Reading a nanobody interface, swap by swap

The target is a regulator of ribonuclease activity B domain-containing protein from Xanthomonadaceae: MNSLEDIRALFADLREQTDWNVDGPLTWGYYFTDTSRERLKPLADHLAANGYRFVELYATEDNKRYFLHMERIERLRPETLFNRNQQMEALAAEFGVETFDGIDVEGPPG

The starting binder is a 121-residue nanobody: QVQLVESGGGLVQAGGSLRLSCAASGFTVSRKYMHWYRQAPGKEREWVAAITSPGGETHYADSVKGRFTISRDNAKNTVYLQMNSLKPEDTAVYYCNVRLVSRSLGLDDYWGQGTQVTVSS

This is the structural model for those sequences.
């Protein structure tokens, strides 16, 4: 899991490298991975019921793993994203999903 | 290796049309926000259009709305920009762009080499 220092560096990079309003709503993506598609589906359903949008559940090119991509538009700060990532790790464990794999972020177009 | 390759630029008369292509490798275009930017000589690079990962929603800069259409072909891993009713002001190098966040939270900004569009009056 990424440290708070890594997350603070991400926010600094976003401010430096983009024209986004980094303190405002951004599209935050969350990725989970497992060898079992069937373990990922209940997690996806749970997140969808709790305000996250389902993007995709897909296999890797070698068909050995699956990735679940969920997203939500929200305002986050480094500390709240750090807490969110801890919550996502705990949720993966609760559903027996092997790994909370990481995050992504997109700004409004432009 | 992430790579973006633009093509389809050229010289066209005002009022004409061109279709630009962005062939991507090293990632799946349907899973990412894909962007077109342009840069005219002596000007800053400006955002033109985007297509989103969920459902392919499209977004446009005001200066191109109604004239340009972004689309993608997931089977070819390619993004397109259809440019109609071209104006001399559209003259620029056009770039395809994707931003990726690495596992170490590095922000990786990938650009193609660009394709020149020249609109003569």
């Amino acid at each position: 899991m990424n440290s708070l220092e890594d997350i603070r560096a991400l926010f600094a990079d976003l401010r430096e490298q983009t024209d986004w309003n980094v303190d405002g709503p951004l599209t935050w993506g969350y990725y989970f991975t497992d060898t079992s598609r069937e373990r990922l589906k209940p997690l996806a359903d749970h997140l969808a019921a709790n305000g996250y949008r389902f993007v995709e559940l897909y296999a890797t090119e070698d068909n050995k793993r699956y990735f679940l991509h969920m997203e939500r538009i929200e305002r986050l700060r480094p500390e709240t994203l750090f807490n969110r990532n801890q919550q996502m790790e705990a949720l993966a464990a609760e559903f027996g999903v092997e790994t909370f794999d990481g995050i992504d972020v997109e700004g409004p177009p432009g | 290796q992430v790579q973006l390759v633009e093509s389809g630029g050229g010289l066209v008369q005002a009022g004409g049309s061109l279709r630009l292509s962005c062939a991507a490798s090293g990632f799946t275009v349907s899973r990412k926000y894909m962007h077109w930017y342009r840069q005219a000589p002596g000007k800053e690079r400006e955002w033109v259009a985007a297509i989103t990962s969920p459902g392919g929603e499209t977004h446009y800069a005001d200066s191109v709305k109604g004239r340009f259409t972004i689309s993608r072909d997931n089977a070819k891993n390619t993004v397109y920009l259809q440019m109609n009713s071209l104006k001399p002001e559209d003259t620029a190098v056009y770039y395809c762009n994707v931003r990726l966040v690495s596992r170490s939270l590095g922000l990786d900004d990938y650009w193609g080499q660009g394709t020149q569009v020249t609109v003569s009056s």

Residues are numbered sequentially along each chain, not by an antibody scheme. All structures here are computed, and every binding outcome is inferred from them rather than measured.

The site combines a helical face, strands and a tail. In the binder's CDR3 loop, L105 and L107 lie against the target's N-terminal helix, while R103 pairs with target D101. In CDR1, R31 and K32 form salt bridges with target E56 and D104, and Y33 rests on target E106. The binder's CDR2 touches target V55 and P109, and its framework W47 covers target P109 and G110. Each candidate is built on the best design so far, and its swaps are kept only if it improves on that design.

According to the prediction, the V101F/L105F candidate binds far worse than the starting design. In CDR3, V101 only grazes target residues 103 to 105, but L105 nestles among target N2, D6, I7, L10 and I103. With two phenylalanines, no reliable pose emerges. The rings may be too bulky, though we cannot tell which is responsible.

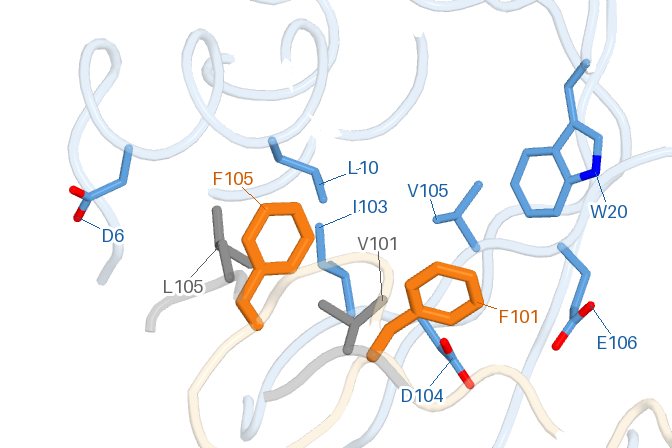
V101F/L105F laid onto the earlier pose near target L10, I103 and D104, with old side chains gray, new ones orange and target residues blue. The close-ups each come from a single predicted structure, whose polar contacts are dashed; only those that persist from model to model count as bonds in the text.

Relative to the best design so far, Y33V greatly weakens the predicted association. The CDR1 tyrosine lies against target E106, whereas the valine variant has no dependable placement. A short, branched side chain probably cannot replace the ring's broad surface.

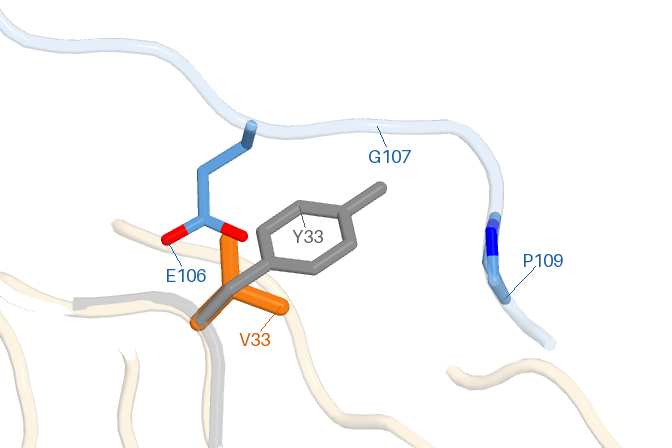
Y33V laid onto the earlier pose beside target E106, G107 and P109.

Y33E/L107F yields a much looser binder in the model. Originally, Y33 meets target E106 and L107 fits against target D13, L14 and Q17; afterward the pose is uncertain. Glutamate beside glutamate could repel, and phenylalanine could crowd the helix, but the effects are not separated.

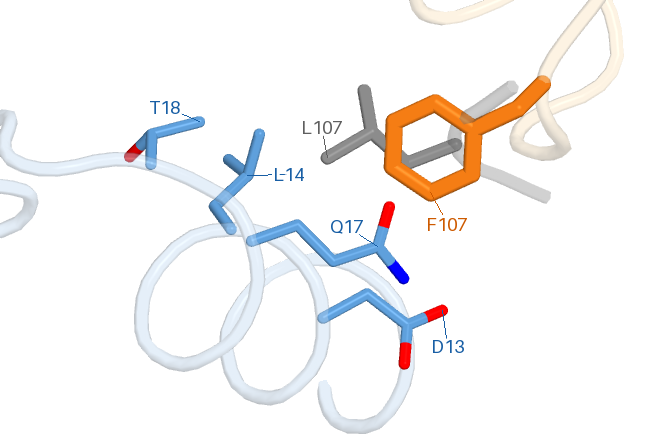
L107F beside target D13, L14, Q17 and T18.

With S53Q, the modelled complex seems more tightly bound. The CDR2 serine hardly reaches target V55, while glutamine settles against both V55 and H69 of the target. The longer side chain plausibly fills spare room over the strands. Q53 is carried forward.

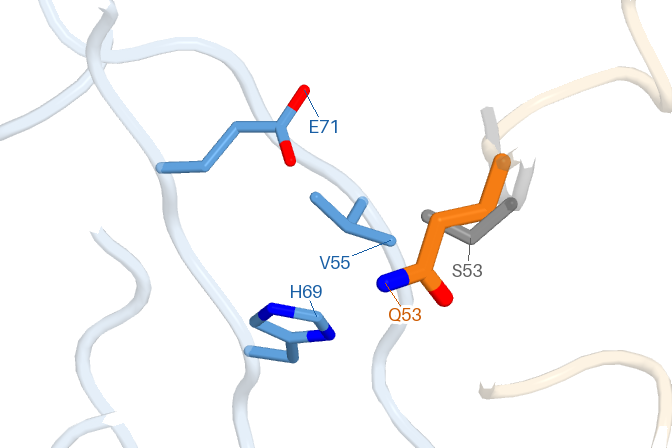
S53Q near target V55, H69 and E71.

With Y33R, the binder is predicted to hold the target far less firmly. Packing on target E106 gives way to a backbone hydrogen bond with it. Binder W47, Q53 and R99 also lose their packing on target P109, V55 and W20, respectively. A positive charge beside an acid sounds attractive, but the ring's shape appears to matter more, perhaps by seating its neighbors.

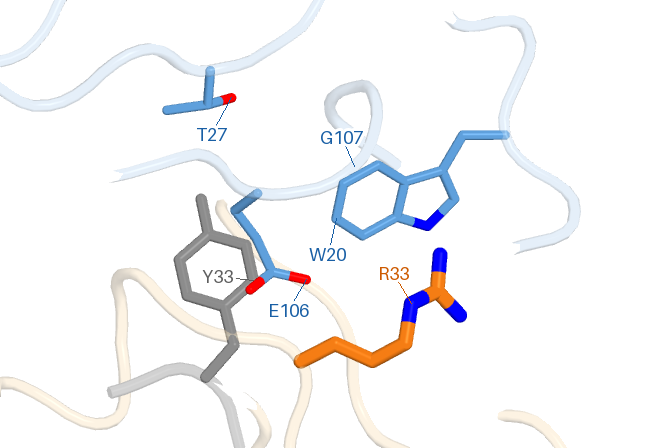
Y33R among target W20, T27, E106 and G107.

Modeling suggests that, upon T28I/K32R, the binder loses affinity. CDR1 position 28 makes no lasting contact with either side chain. K32 forms a salt bridge with target D104, but arginine merely brushes target Y31 and D104. The lost bridge is the likelier cause, although neither swap is tested alone. Keeping a charge does not guarantee keeping its geometry.

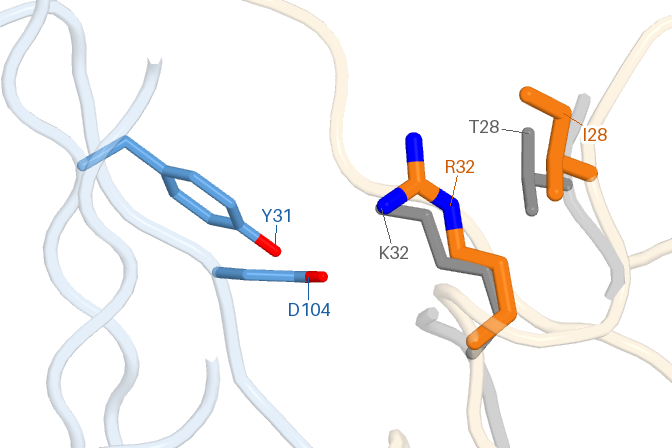
T28I/K32R with target Y31 and D104.

The R103K/L107R candidate is predicted to bind far worse than the best design so far. R103 supplies a salt bridge to target D101 and a backbone hydrogen bond with target N2, while L107 covers the helix around target L14. The variant has no trustworthy pose. Lysine's shorter reach or a charge over that nonpolar patch could be responsible.

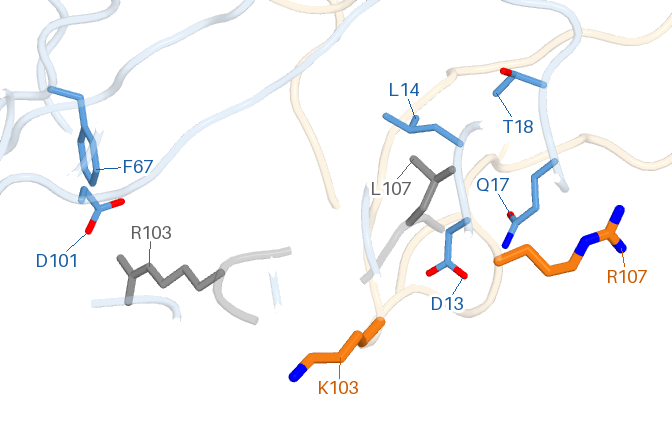
R103K/L107R laid onto the earlier pose near target D13, L14, Q17 and D101.

R31E sharply weakens the computed association. The CDR1 arginine pairs with target E56 and leans on target Y58; with glutamate, the model finds no convincing arrangement. Reversing the charge probably turns attraction into repulsion.

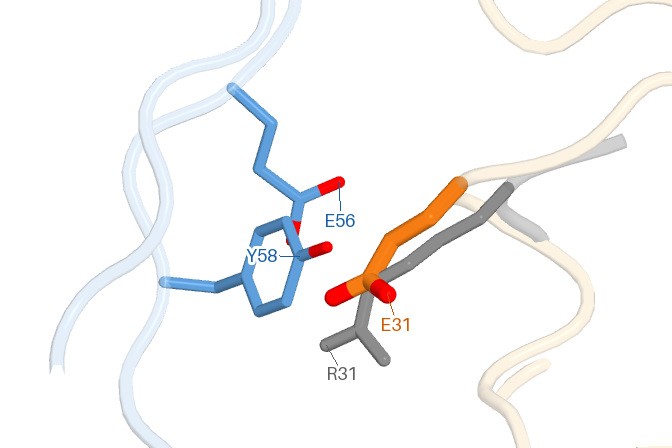
R31E beside target E56 and Y58.

Y33F/L107D yields a far looser predicted binder. Tyrosine's contact with target E106 and leucine's with the helix are replaced by an unresolved pose. Aspartate would sit unfavorably near acidic D13 and nonpolar L14 of the target, so this pair cannot tell us whether the tyrosine hydroxyl matters.

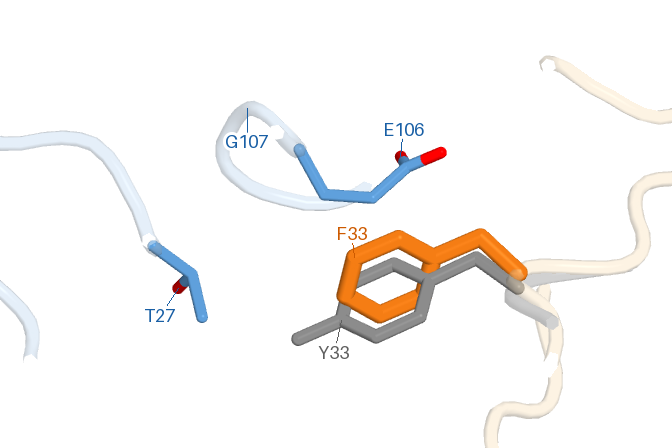
Y33F laid onto the earlier pose near target T27, E106 and G107.

With D109V, the computed complex seems more tightly bound. This CDR3 aspartate has no consistent partner, and valine only just reaches target Q17, while binder R99 loses its packing on target T18. These contacts hardly explain the gain, though shedding a negative charge near an acidic target may help. V109 joins Q53 in the best design so far.

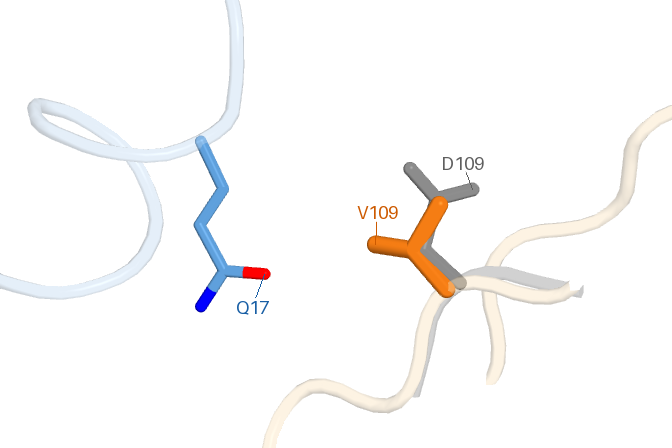
D109V beside target Q17.

With R103N, the binder is expected to hold the target much less firmly. Arginine's links to target N2 and D101 vanish, asparagine finds no stable partner, and the binder adopts a different pose. Asparagine is polar but probably too short to span the gap.

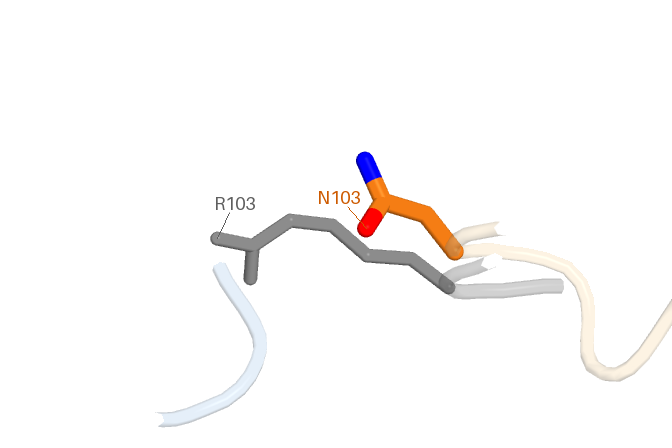
R103N with the old binder laid onto the new pose and no target residue close enough to draw.

Modeling suggests a large loss of affinity upon H59M/V109Y. In CDR2, methionine rests on target P109 just as histidine does. The new tyrosine makes fuller contact with target Q17 than valine, while binder L107 trades target Q17 for L10, and binder R99 gains a salt bridge to target E106. The contacts do not explain the loss, and added interactions need not mean a better design.

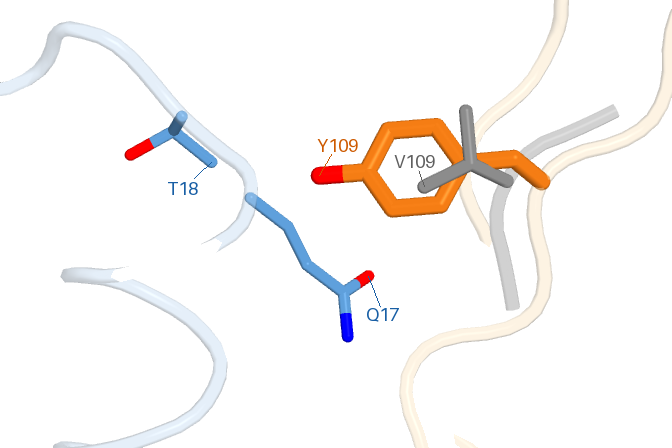
V109Y beside target Q17 and T18.

According to the prediction, the R103A candidate binds worse than the best design so far. Alanine keeps neither of arginine's links to target N2 and D101, and the pose again changes. This suggests that position 103 helps orient the binder, though the contacts leave open why alanine costs less than asparagine.

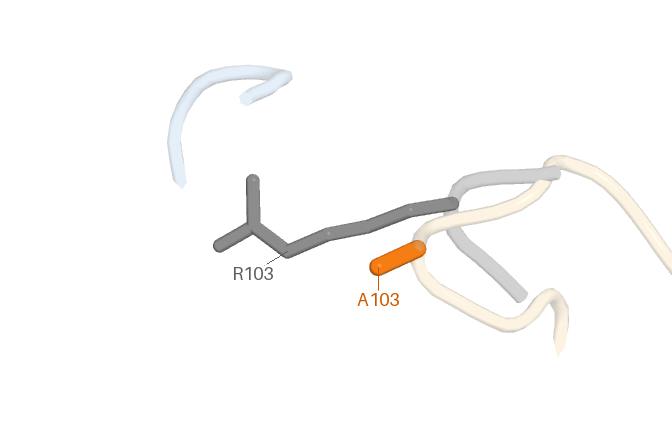
R103A with the old binder laid onto the new pose and no target residue within drawing distance.

P54V/S104N markedly weakens the predicted association. The CDR2 proline sits on target R53 and V55, but the pose shifts and valine lands on target N2 and I103. In CDR3, serine's faint contact with target N2 and D6 disappears with asparagine. Proline's rigidity may support its loop, but either swap could cause the shift.

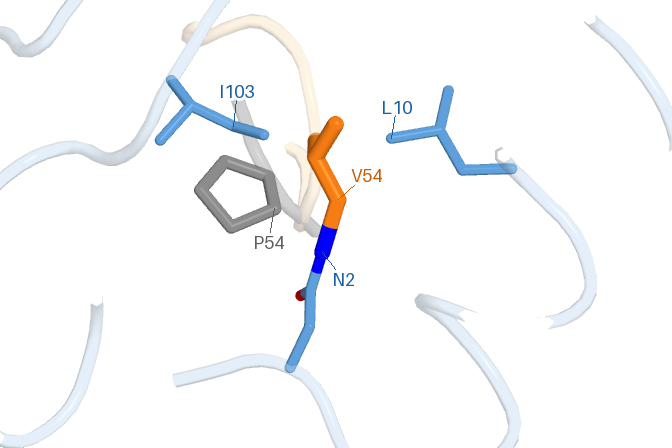
P54V with the old binder laid onto the new pose, near target N2, L10 and I103.

Q53I/G106R yields a tighter binder in the model. Position 53 exchanges packing on target V55 for a backbone hydrogen bond with target R53. In CDR3, glycine has no steady partner, whereas arginine forms a salt bridge with target D13. Binder L107 gains backbone hydrogen bonds with target D13 and Q17, and binder V109 takes over its packing on the latter. The loop seems better seated on the helix, though the credit cannot be divided. Both swaps are carried forward.

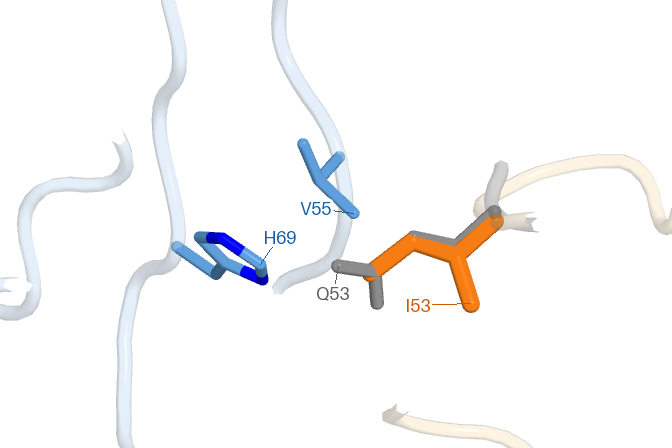
Q53I near target V55 and H69.

With A50V, the modelled complex seems more loosely bound. The CDR2 alanine touches target P109, but valine does not, and binder W47 loses that contact too. Binder H35 gains a hydrogen bond to target E106 and binder H59 gains packing on target G110, apparently without compensating. The extra bulk may nudge the target's tail aside.

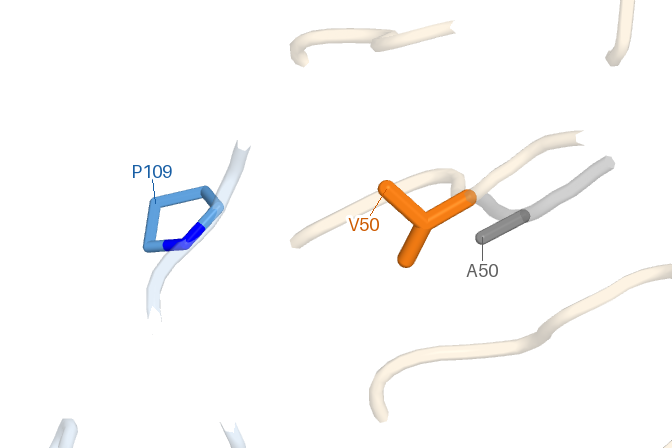
A50V beside target P109.

With R103Q, the binder is predicted to hold the target about as firmly as before. Glutamine preserves the backbone hydrogen bond with target N2 and replaces the salt bridge to target D101 with a hydrogen bond. Set beside asparagine and alanine, tried on an earlier design, this suggests that reach and hydrogen bonding matter more than charge. With no gain, R103 stays.

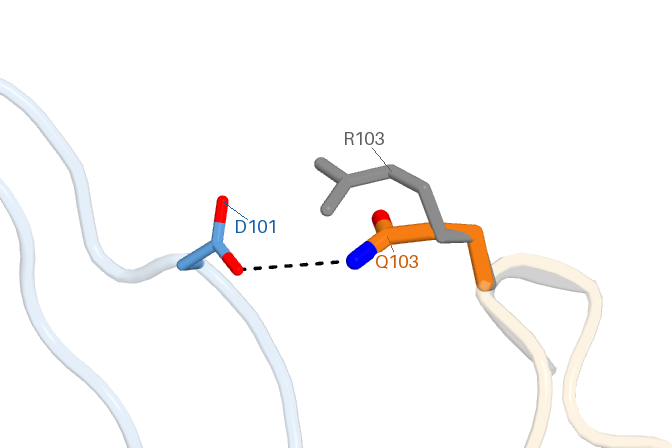
R103Q beside target D101.

The best design overall carries S53I/G106R/D109V, has a confidently modelled interface and is predicted to bind far better than the start: QVQLVESGGGLVQAGGSLRLSCAASGFTVSRKYMHWYRQAPGKEREWVAAITIPGGETHYADSVKGRFTISRDNAKNTVYLQMNSLKPEDTAVYYCNVRLVSRSLRLDVYWGQGTQVTVSS

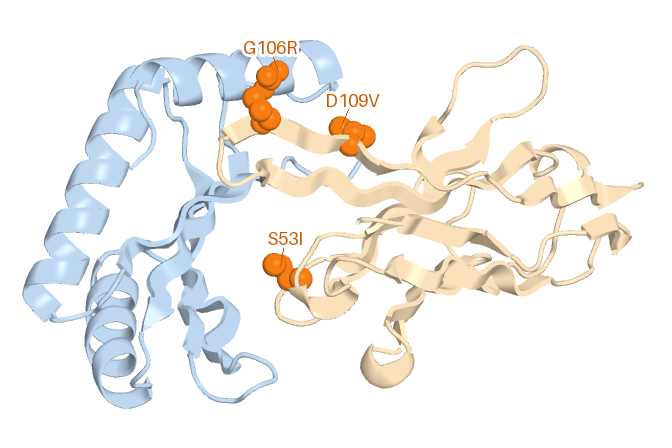
The final complex, with the target pale blue, the binder pale orange and side chains that differ from the start as orange spheres.

For this target, the predictions favor a binder that meets its acids with well-placed partners: R31 for target E56, K32 for target D104, R106 for target D13, and a long hydrogen-bond donor, arginine or glutamine, at 103 for target D101. They favor tyrosine at binder position 33 and a small alanine at 50, beside W47, to seat the target's tail. Binder L105 and L107 cover the helix and P54 rests on the strands, although these are only ever swapped alongside other residues. The best design has valine at 109, where it beats aspartate, and isoleucine at 53, where glutamine also beats serine. The predictions argue against an acid at binder position 31, valine or arginine at 33, a short side chain at 103 and extra bulk at 50, and they give no support to rings or charges in place of the two leucines.